# Substitutions at the interface of a nanobody and alpha-ribazole phosphatase

The target was alpha-ribazole phosphatase from *Polycladomyces*: MRLIWVRHGETEGNRQGRYVGHWDDPINERGRQQARMVAERLSRERVSAIYTSDLCRAKETASIIAAHHPLVRLTITPLLRECGFGEWEGRTYDEIAANEEIHLRRWYDDPWCVSPPGGECLQEMEQRISRWLEAVAVCYGSGDTLVAVAHAGPIRLFHAKWVKRNPRALWDFSLPHGGVLAVRRSRDGWEEEPWNPS

The starting nanobody, numbered sequentially rather than by an antibody scheme, was: QVQLVETGGGLVQPGGSLKLSCAASGSISNIIIMGWYRQAPGKQRELVATMSKKGNTLSEDSVKGRFTISRDNAKNTVYLQMNSLKPEDTAVYYCNALVGPYDPTSYWGQGTQVTVSS

All structures and effects on binding described here were predicted computationally, and none was measured in a laboratory.

## The CDR3 tip and neighbouring loops

The first trial, p.Pro101Ala in CDR3, had a strongly positive predicted effect and was carried forward as the parent sequence. Alanine kept the backbone hydrogen bond to target Tyr108 but rested against target Tyr19 instead of Tyr93, while binder Tyr37 lost its hydrogen bond to target Asp109. Removing the proline ring may have let the loop settle more easily, although the contacts alone did not explain so large a gain.

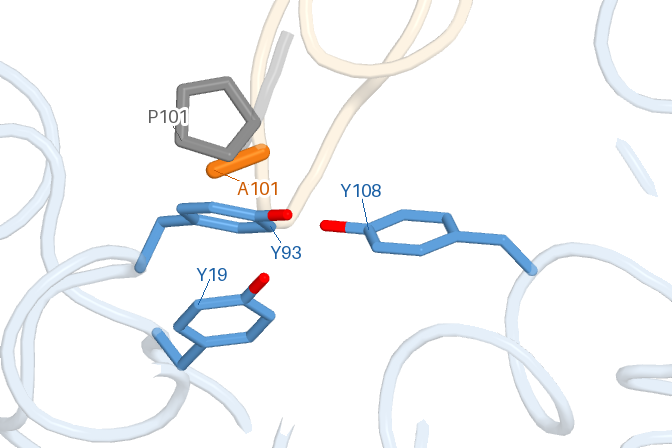
The p.Pro101Ala site, with the old side chain gray, the new one orange, and target Tyr19, Tyr93 and Tyr108 blue. These views use one predicted model apiece and draw its polar contacts as dashes; the text counts only contacts that most of the models share.

For p.Ile32Val/p.Ser52Pro/p.Pro104Gln, the predicted effect was strongly negative. The variant could not be placed reliably on the target. In the parent sequence, Ile32 had touched target Tyr93 and Tyr108, Ser52 had hydrogen-bonded to target Glu101, and Pro104 had lain against target Tyr108 and Trp171. Disturbing any of these could have been responsible.

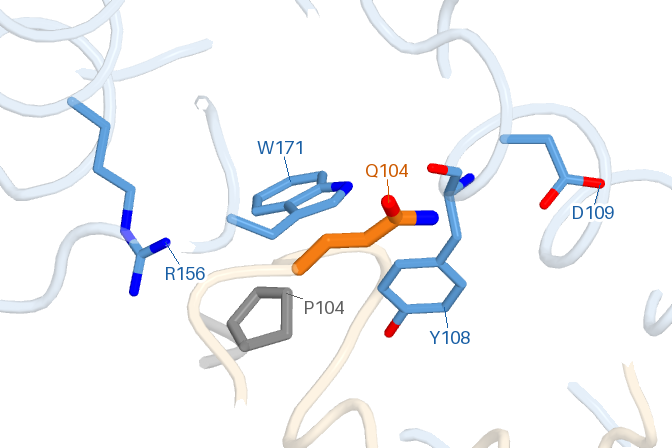
The p.Pro104Gln site, with the variant laid onto the earlier pose, beside target Tyr108, Arg156 and Trp171.

The substitution p.Tyr102Thr gave a positive predicted effect and was retained. Tyrosine had hydrogen-bonded to target Asn14 and also touched target Arg18, Tyr19 and Phe85. Threonine kept only the Arg18 and Tyr19 contacts, and binder Ala101 left target Tyr19. A compact residue perhaps fitted this target loop better despite covering less of it.

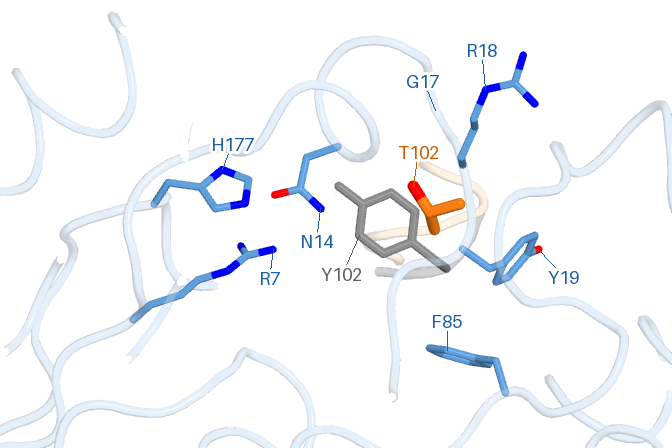
The p.Tyr102Thr site with target Asn14, Arg18, Tyr19 and Phe85.

## CDR2 and the helical face of the target

The predicted effect of p.Lys54Gly was neutral, and the parent sequence stood. Lysine had made no persistent contact and glycine only grazed target Glu101, so little was lost or gained.

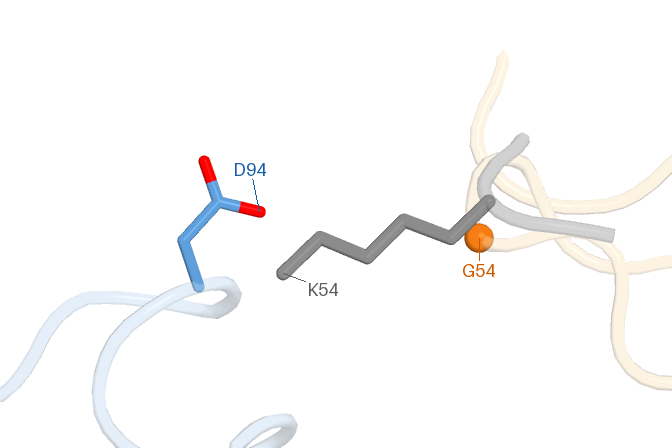
The p.Lys54Gly site with target Asp94.

With p.Asn56Glu, the predicted effect was again neutral, and the substitution was dropped. A hydrogen bond to target Glu101 gave way to a close approach of negative charges. Packing against that residue and a backbone hydrogen bond to target Arg105 survived, which may explain the tolerance.

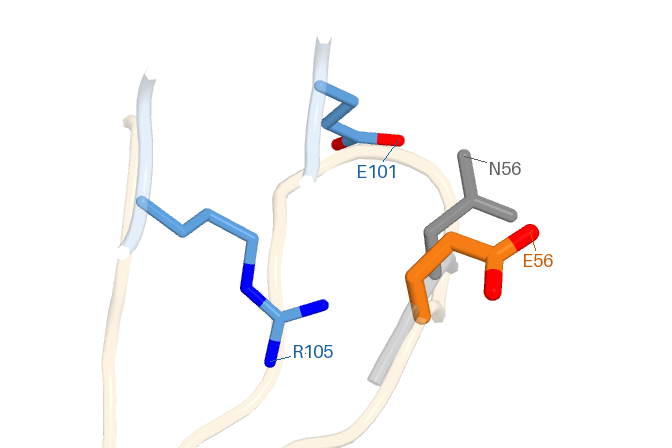
The p.Asn56Glu site with target Glu101 and Arg105.

In CDR3, p.Ala101Val had a negative predicted effect. Valine preserved alanine's contacts with target Tyr93 and Tyr108, but binder Ile32 lost touch with target Tyr93. The branched side chain possibly crowded its neighbours, consistent with alanine also outperforming proline.

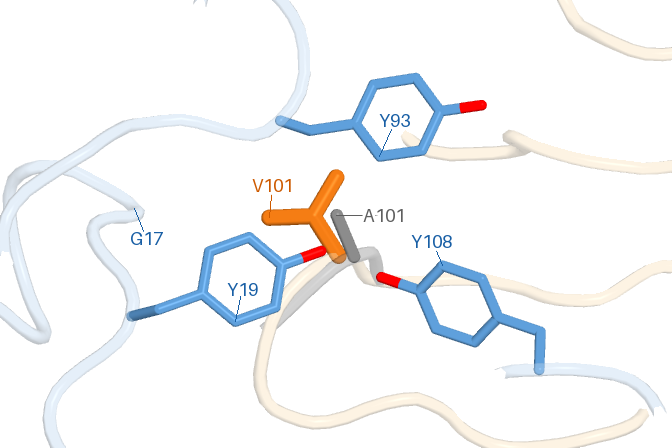
The p.Ala101Val site with target Tyr19, Tyr93 and Tyr108.

The combination p.Ile33Asp/p.Asn56Tyr/p.Thr57Lys was negative in its predicted effect. Binder Asp33 formed a salt bridge with target Arg105 but gave up isoleucine's contact with target Tyr108. Binder Tyr56 leaned on the same arginine without asparagine's hydrogen bonds, Lys57 found no lasting partner, and Thr50 lost a hydrogen bond to the arginine. The new charge pair apparently did not repay these losses.

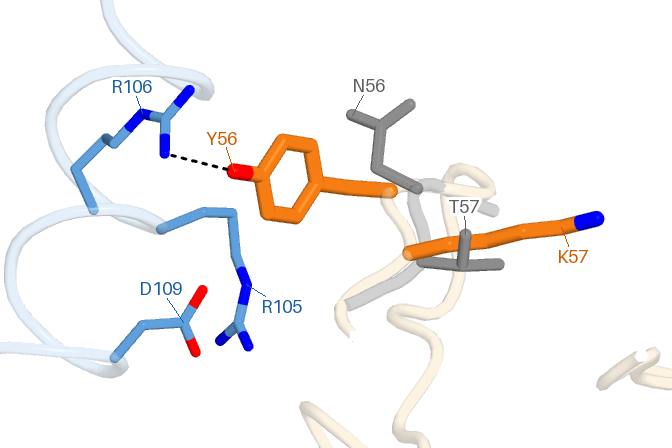
The p.Asn56Tyr/p.Thr57Lys sites, with the old binder laid onto the new pose, beside target Arg105, Arg106 and Asp109.

The trial of p.Thr50Trp/p.Thr57Glu returned a negative predicted effect. Tryptophan replaced binder Thr50's hydrogen bonds to target Arg105 with simple packing, and binder position 57 lost its faint contact with that arginine. The missing hydrogen bonds seemed the likelier cause, though neither substitution was tested alone.

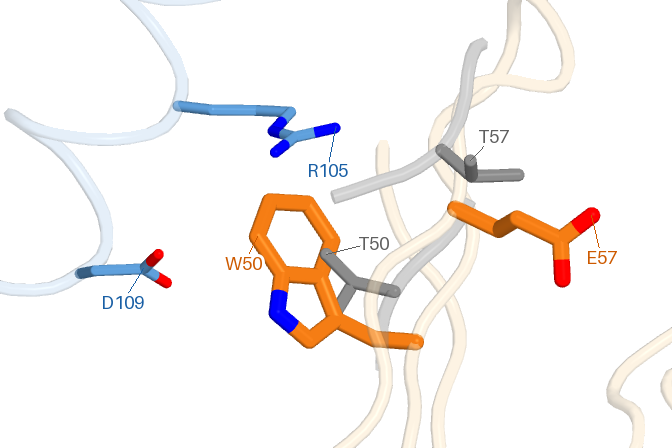
The p.Thr50Trp/p.Thr57Glu sites with target Arg105 and Asp109.

## CDR3 along target residues 171 to 174

For p.Thr105Asn, the predicted effect was neutral, and threonine stayed. Both small polar side chains lay against target Ser174.

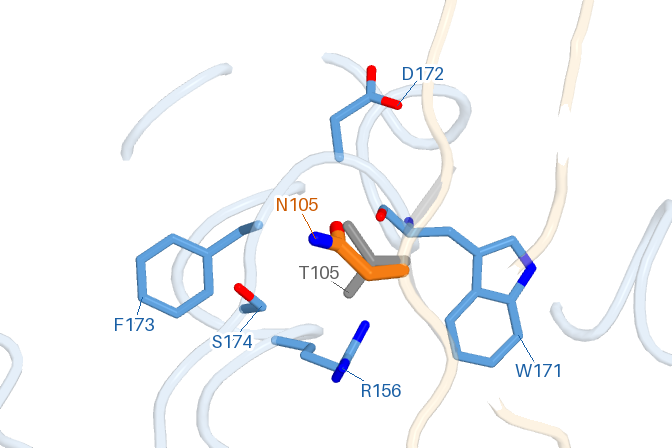
The p.Thr105Asn site with target Asp172, Phe173 and Ser174.

The pair p.Thr105Trp/p.Ser106Val produced a negative predicted effect. Tryptophan extended the contact from target Ser174 to Asp172 and Phe173, while valine kept serine's packing and main-chain hydrogen bond with target Trp171. These contacts did not explain the decline.

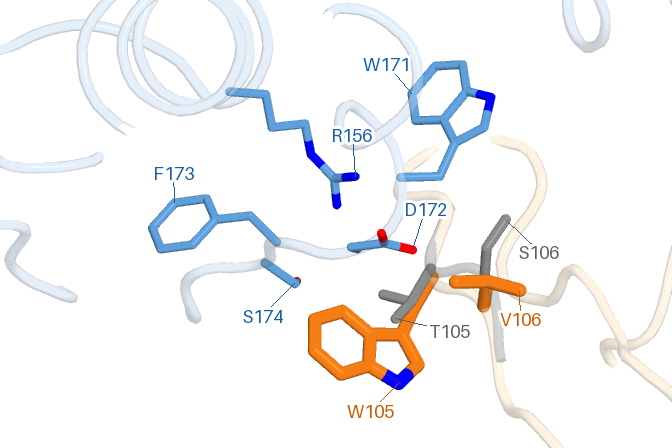
The p.Thr105Trp/p.Ser106Val sites with target Trp171, Asp172, Phe173 and Ser174.

The substitution p.Ser106Asn was neutral in predicted effect and was not kept. Asparagine met target Trp171 as serine had, through packing and a hydrogen bond between backbones, which requires no particular side chain.

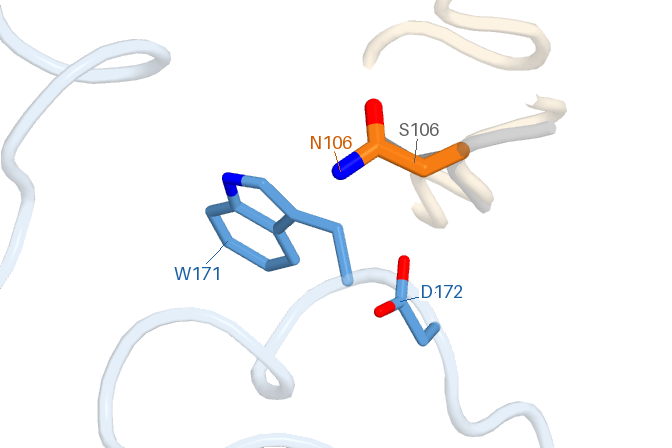
The p.Ser106Asn site with target Trp171 and Asp172.

With p.Asn56Ser/p.Thr105Ile, the predicted effect was positive, and both substitutions entered the parent sequence. Serine kept asparagine's hydrogen bonds and added one to target Arg105. Isoleucine reached beyond target Ser174 to Asp172 and Phe173, although binder Ile32 lost contact with target Tyr93. Either substitution could have supplied the gain, and tryptophan's similar reach had shown that wider contact at binder position 105 was no guarantee.

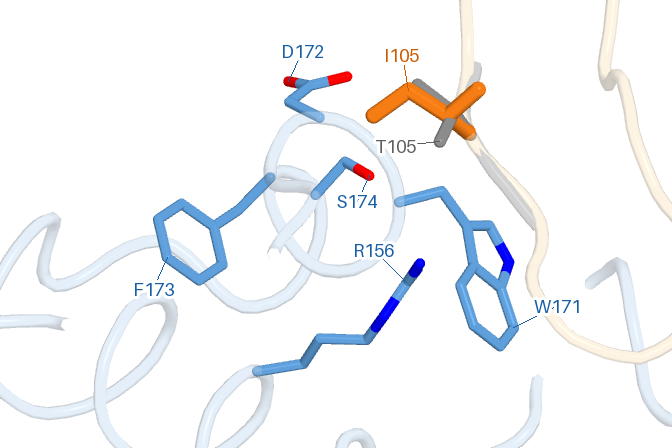
The p.Thr105Ile site with target Asp172, Phe173 and Ser174.

## The surface around target Tyr93 and Glu101

The predicted effect of p.Ile32Arg/p.Thr102Ser was negative. Arginine touched target Tyr93 instead of Tyr108, and serine exchanged packing against target Arg18 for a hydrogen bond to its backbone, while remaining beside target Tyr19. Reduced nonpolar contact at either site may have been the cost.

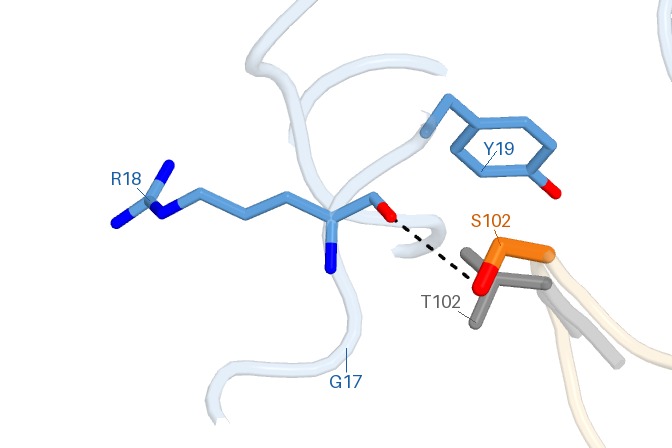
The p.Thr102Ser site with target Gly17, Arg18 and Tyr19.

The combination p.Lys54Phe/p.Ser56Leu/p.Ser106Asn had a positive predicted effect and became the parent sequence. Where lysine had only brushed the surface, phenylalanine covered target Tyr93, Asp94, Ala97 and Glu101, and its backbone hydrogen-bonded to that glutamate. Leucine traded serine's hydrogen bonds for packing against target Glu101, Ile102 and Arg105, and asparagine added a hydrogen bond to target Asp172.

Elsewhere, binder Ile32 regained target Tyr93, binder Leu58 met target Arg105, and binder Ser52 switched its hydrogen bond from target Glu101 to Arg105. Binder Gln44 and Trp108 lost hydrogen bonds to target Arg168 and Asp172, respectively. Since p.Ser106Asn alone had been neutral in an earlier background, hydrophobic coverage by CDR2 was a plausible but unproven explanation.

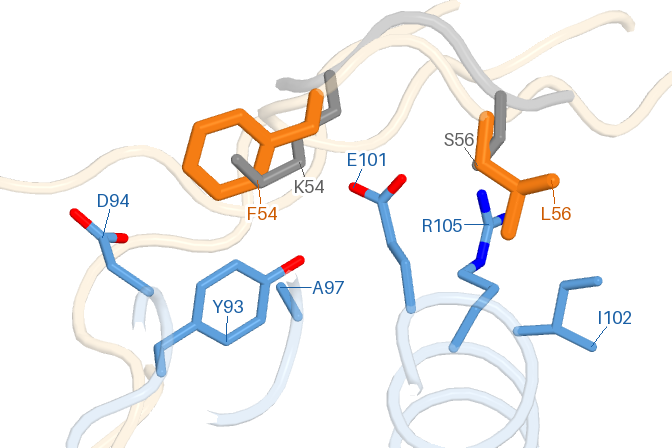
The p.Lys54Phe/p.Ser56Leu sites with target Tyr93, Asp94, Ala97, Glu101, Ile102 and Arg105.

For p.Leu56Asp/p.Asn106Glu, the predicted effect was strongly negative. Aspartate lost leucine's packing against target Ile102 and Arg105 and sat near target Glu101, while glutamate replaced the hydrogen bond to target Asp172 with another pairing of like charges. Binder Phe54 also lost its hydrogen bond, and binder Ile105 left target Phe173. Repulsion and lost packing probably acted together, since an acid at binder position 56 had been tolerated in place of asparagine.

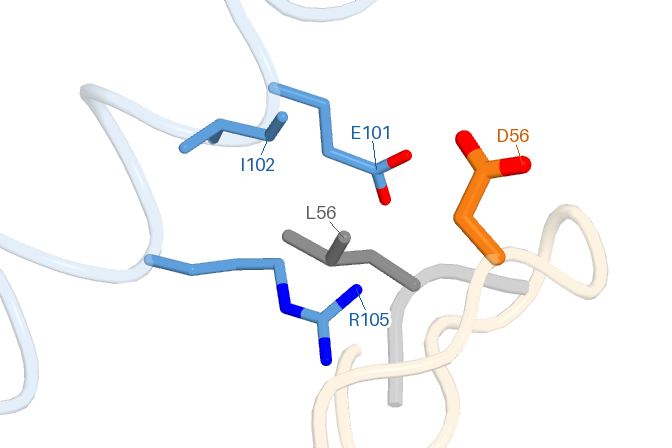
The p.Leu56Asp site with target Glu101, Ile102 and Arg105.

The CDR1 substitution p.Ile32Trp gave a negative predicted effect. Tryptophan retained target Tyr93 and Tyr108 and also reached target Leu104 and Arg105. However, binder Ser52 switched back to target Glu101, binder Phe54 lost its hydrogen bond, and binder Leu56 left target Arg105. The large ring seemingly gained its contacts at the expense of CDR2.

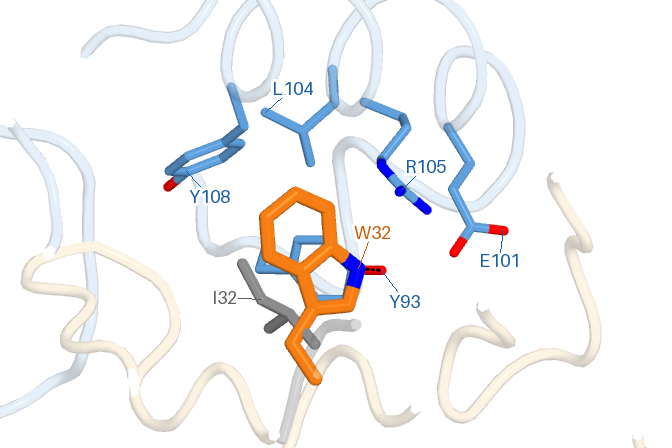
The p.Ile32Trp site with target Tyr93, Leu104, Arg105 and Tyr108.

## The interface as a whole

The best design carried p.Lys54Phe/p.Asn56Leu/p.Pro101Ala/p.Tyr102Thr/p.Thr105Ile/p.Ser106Asn. Its interface was confidently modelled, and the predicted effect relative to the start was strongly positive.

Its sequence was: QVQLVETGGGLVQPGGSLKLSCAASGSISNIIIMGWYRQAPGKQRELVATMSKFGLTLSEDSVKGRFTISRDNAKNTVYLQMNSLKPEDTAVYYCNALVGATDPINYWGQGTQVTVSS

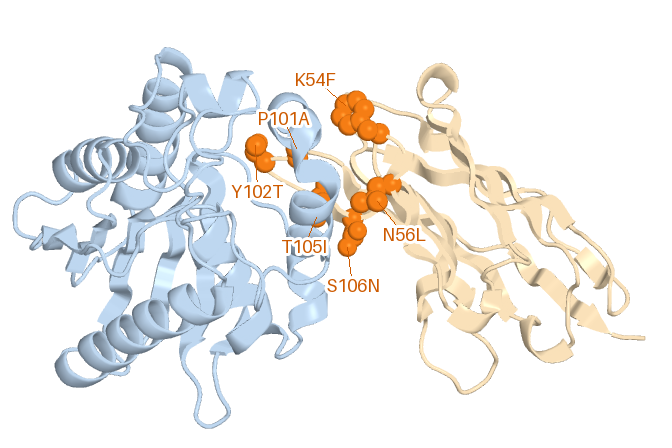
The final complex, with the target pale blue, the binder pale orange and side chains differing from the start as orange spheres.

The predictions favored a CDR3 with compact Ala101 and Thr102 near target Tyr93 and Tyr19, and Ile105 and Asn106 along target residues 171 to 174. Binder Asp103, never varied, formed salt bridges with target Arg7 and Arg156. Nonpolar binder Ile32, Ile33, Leu98 and Pro104 gathered around target Tyr108. In CDR2, the favored arrangement combined small hydroxyl side chains at positions 50 and 52, hydrogen-bonded to target Arg105, with hydrophobic Phe54 and Leu56 on the helical face and Lys53 paired with target Asp94.

The predictions disfavored tryptophan at binder position 32 and valine or proline at 101, as well as combinations that removed binder Thr50's hydrogen bonding or placed acids beside both target Glu101 and Asp172. Wider contact by one side chain did not reliably improve predicted binding, particularly when its neighbours lost their own.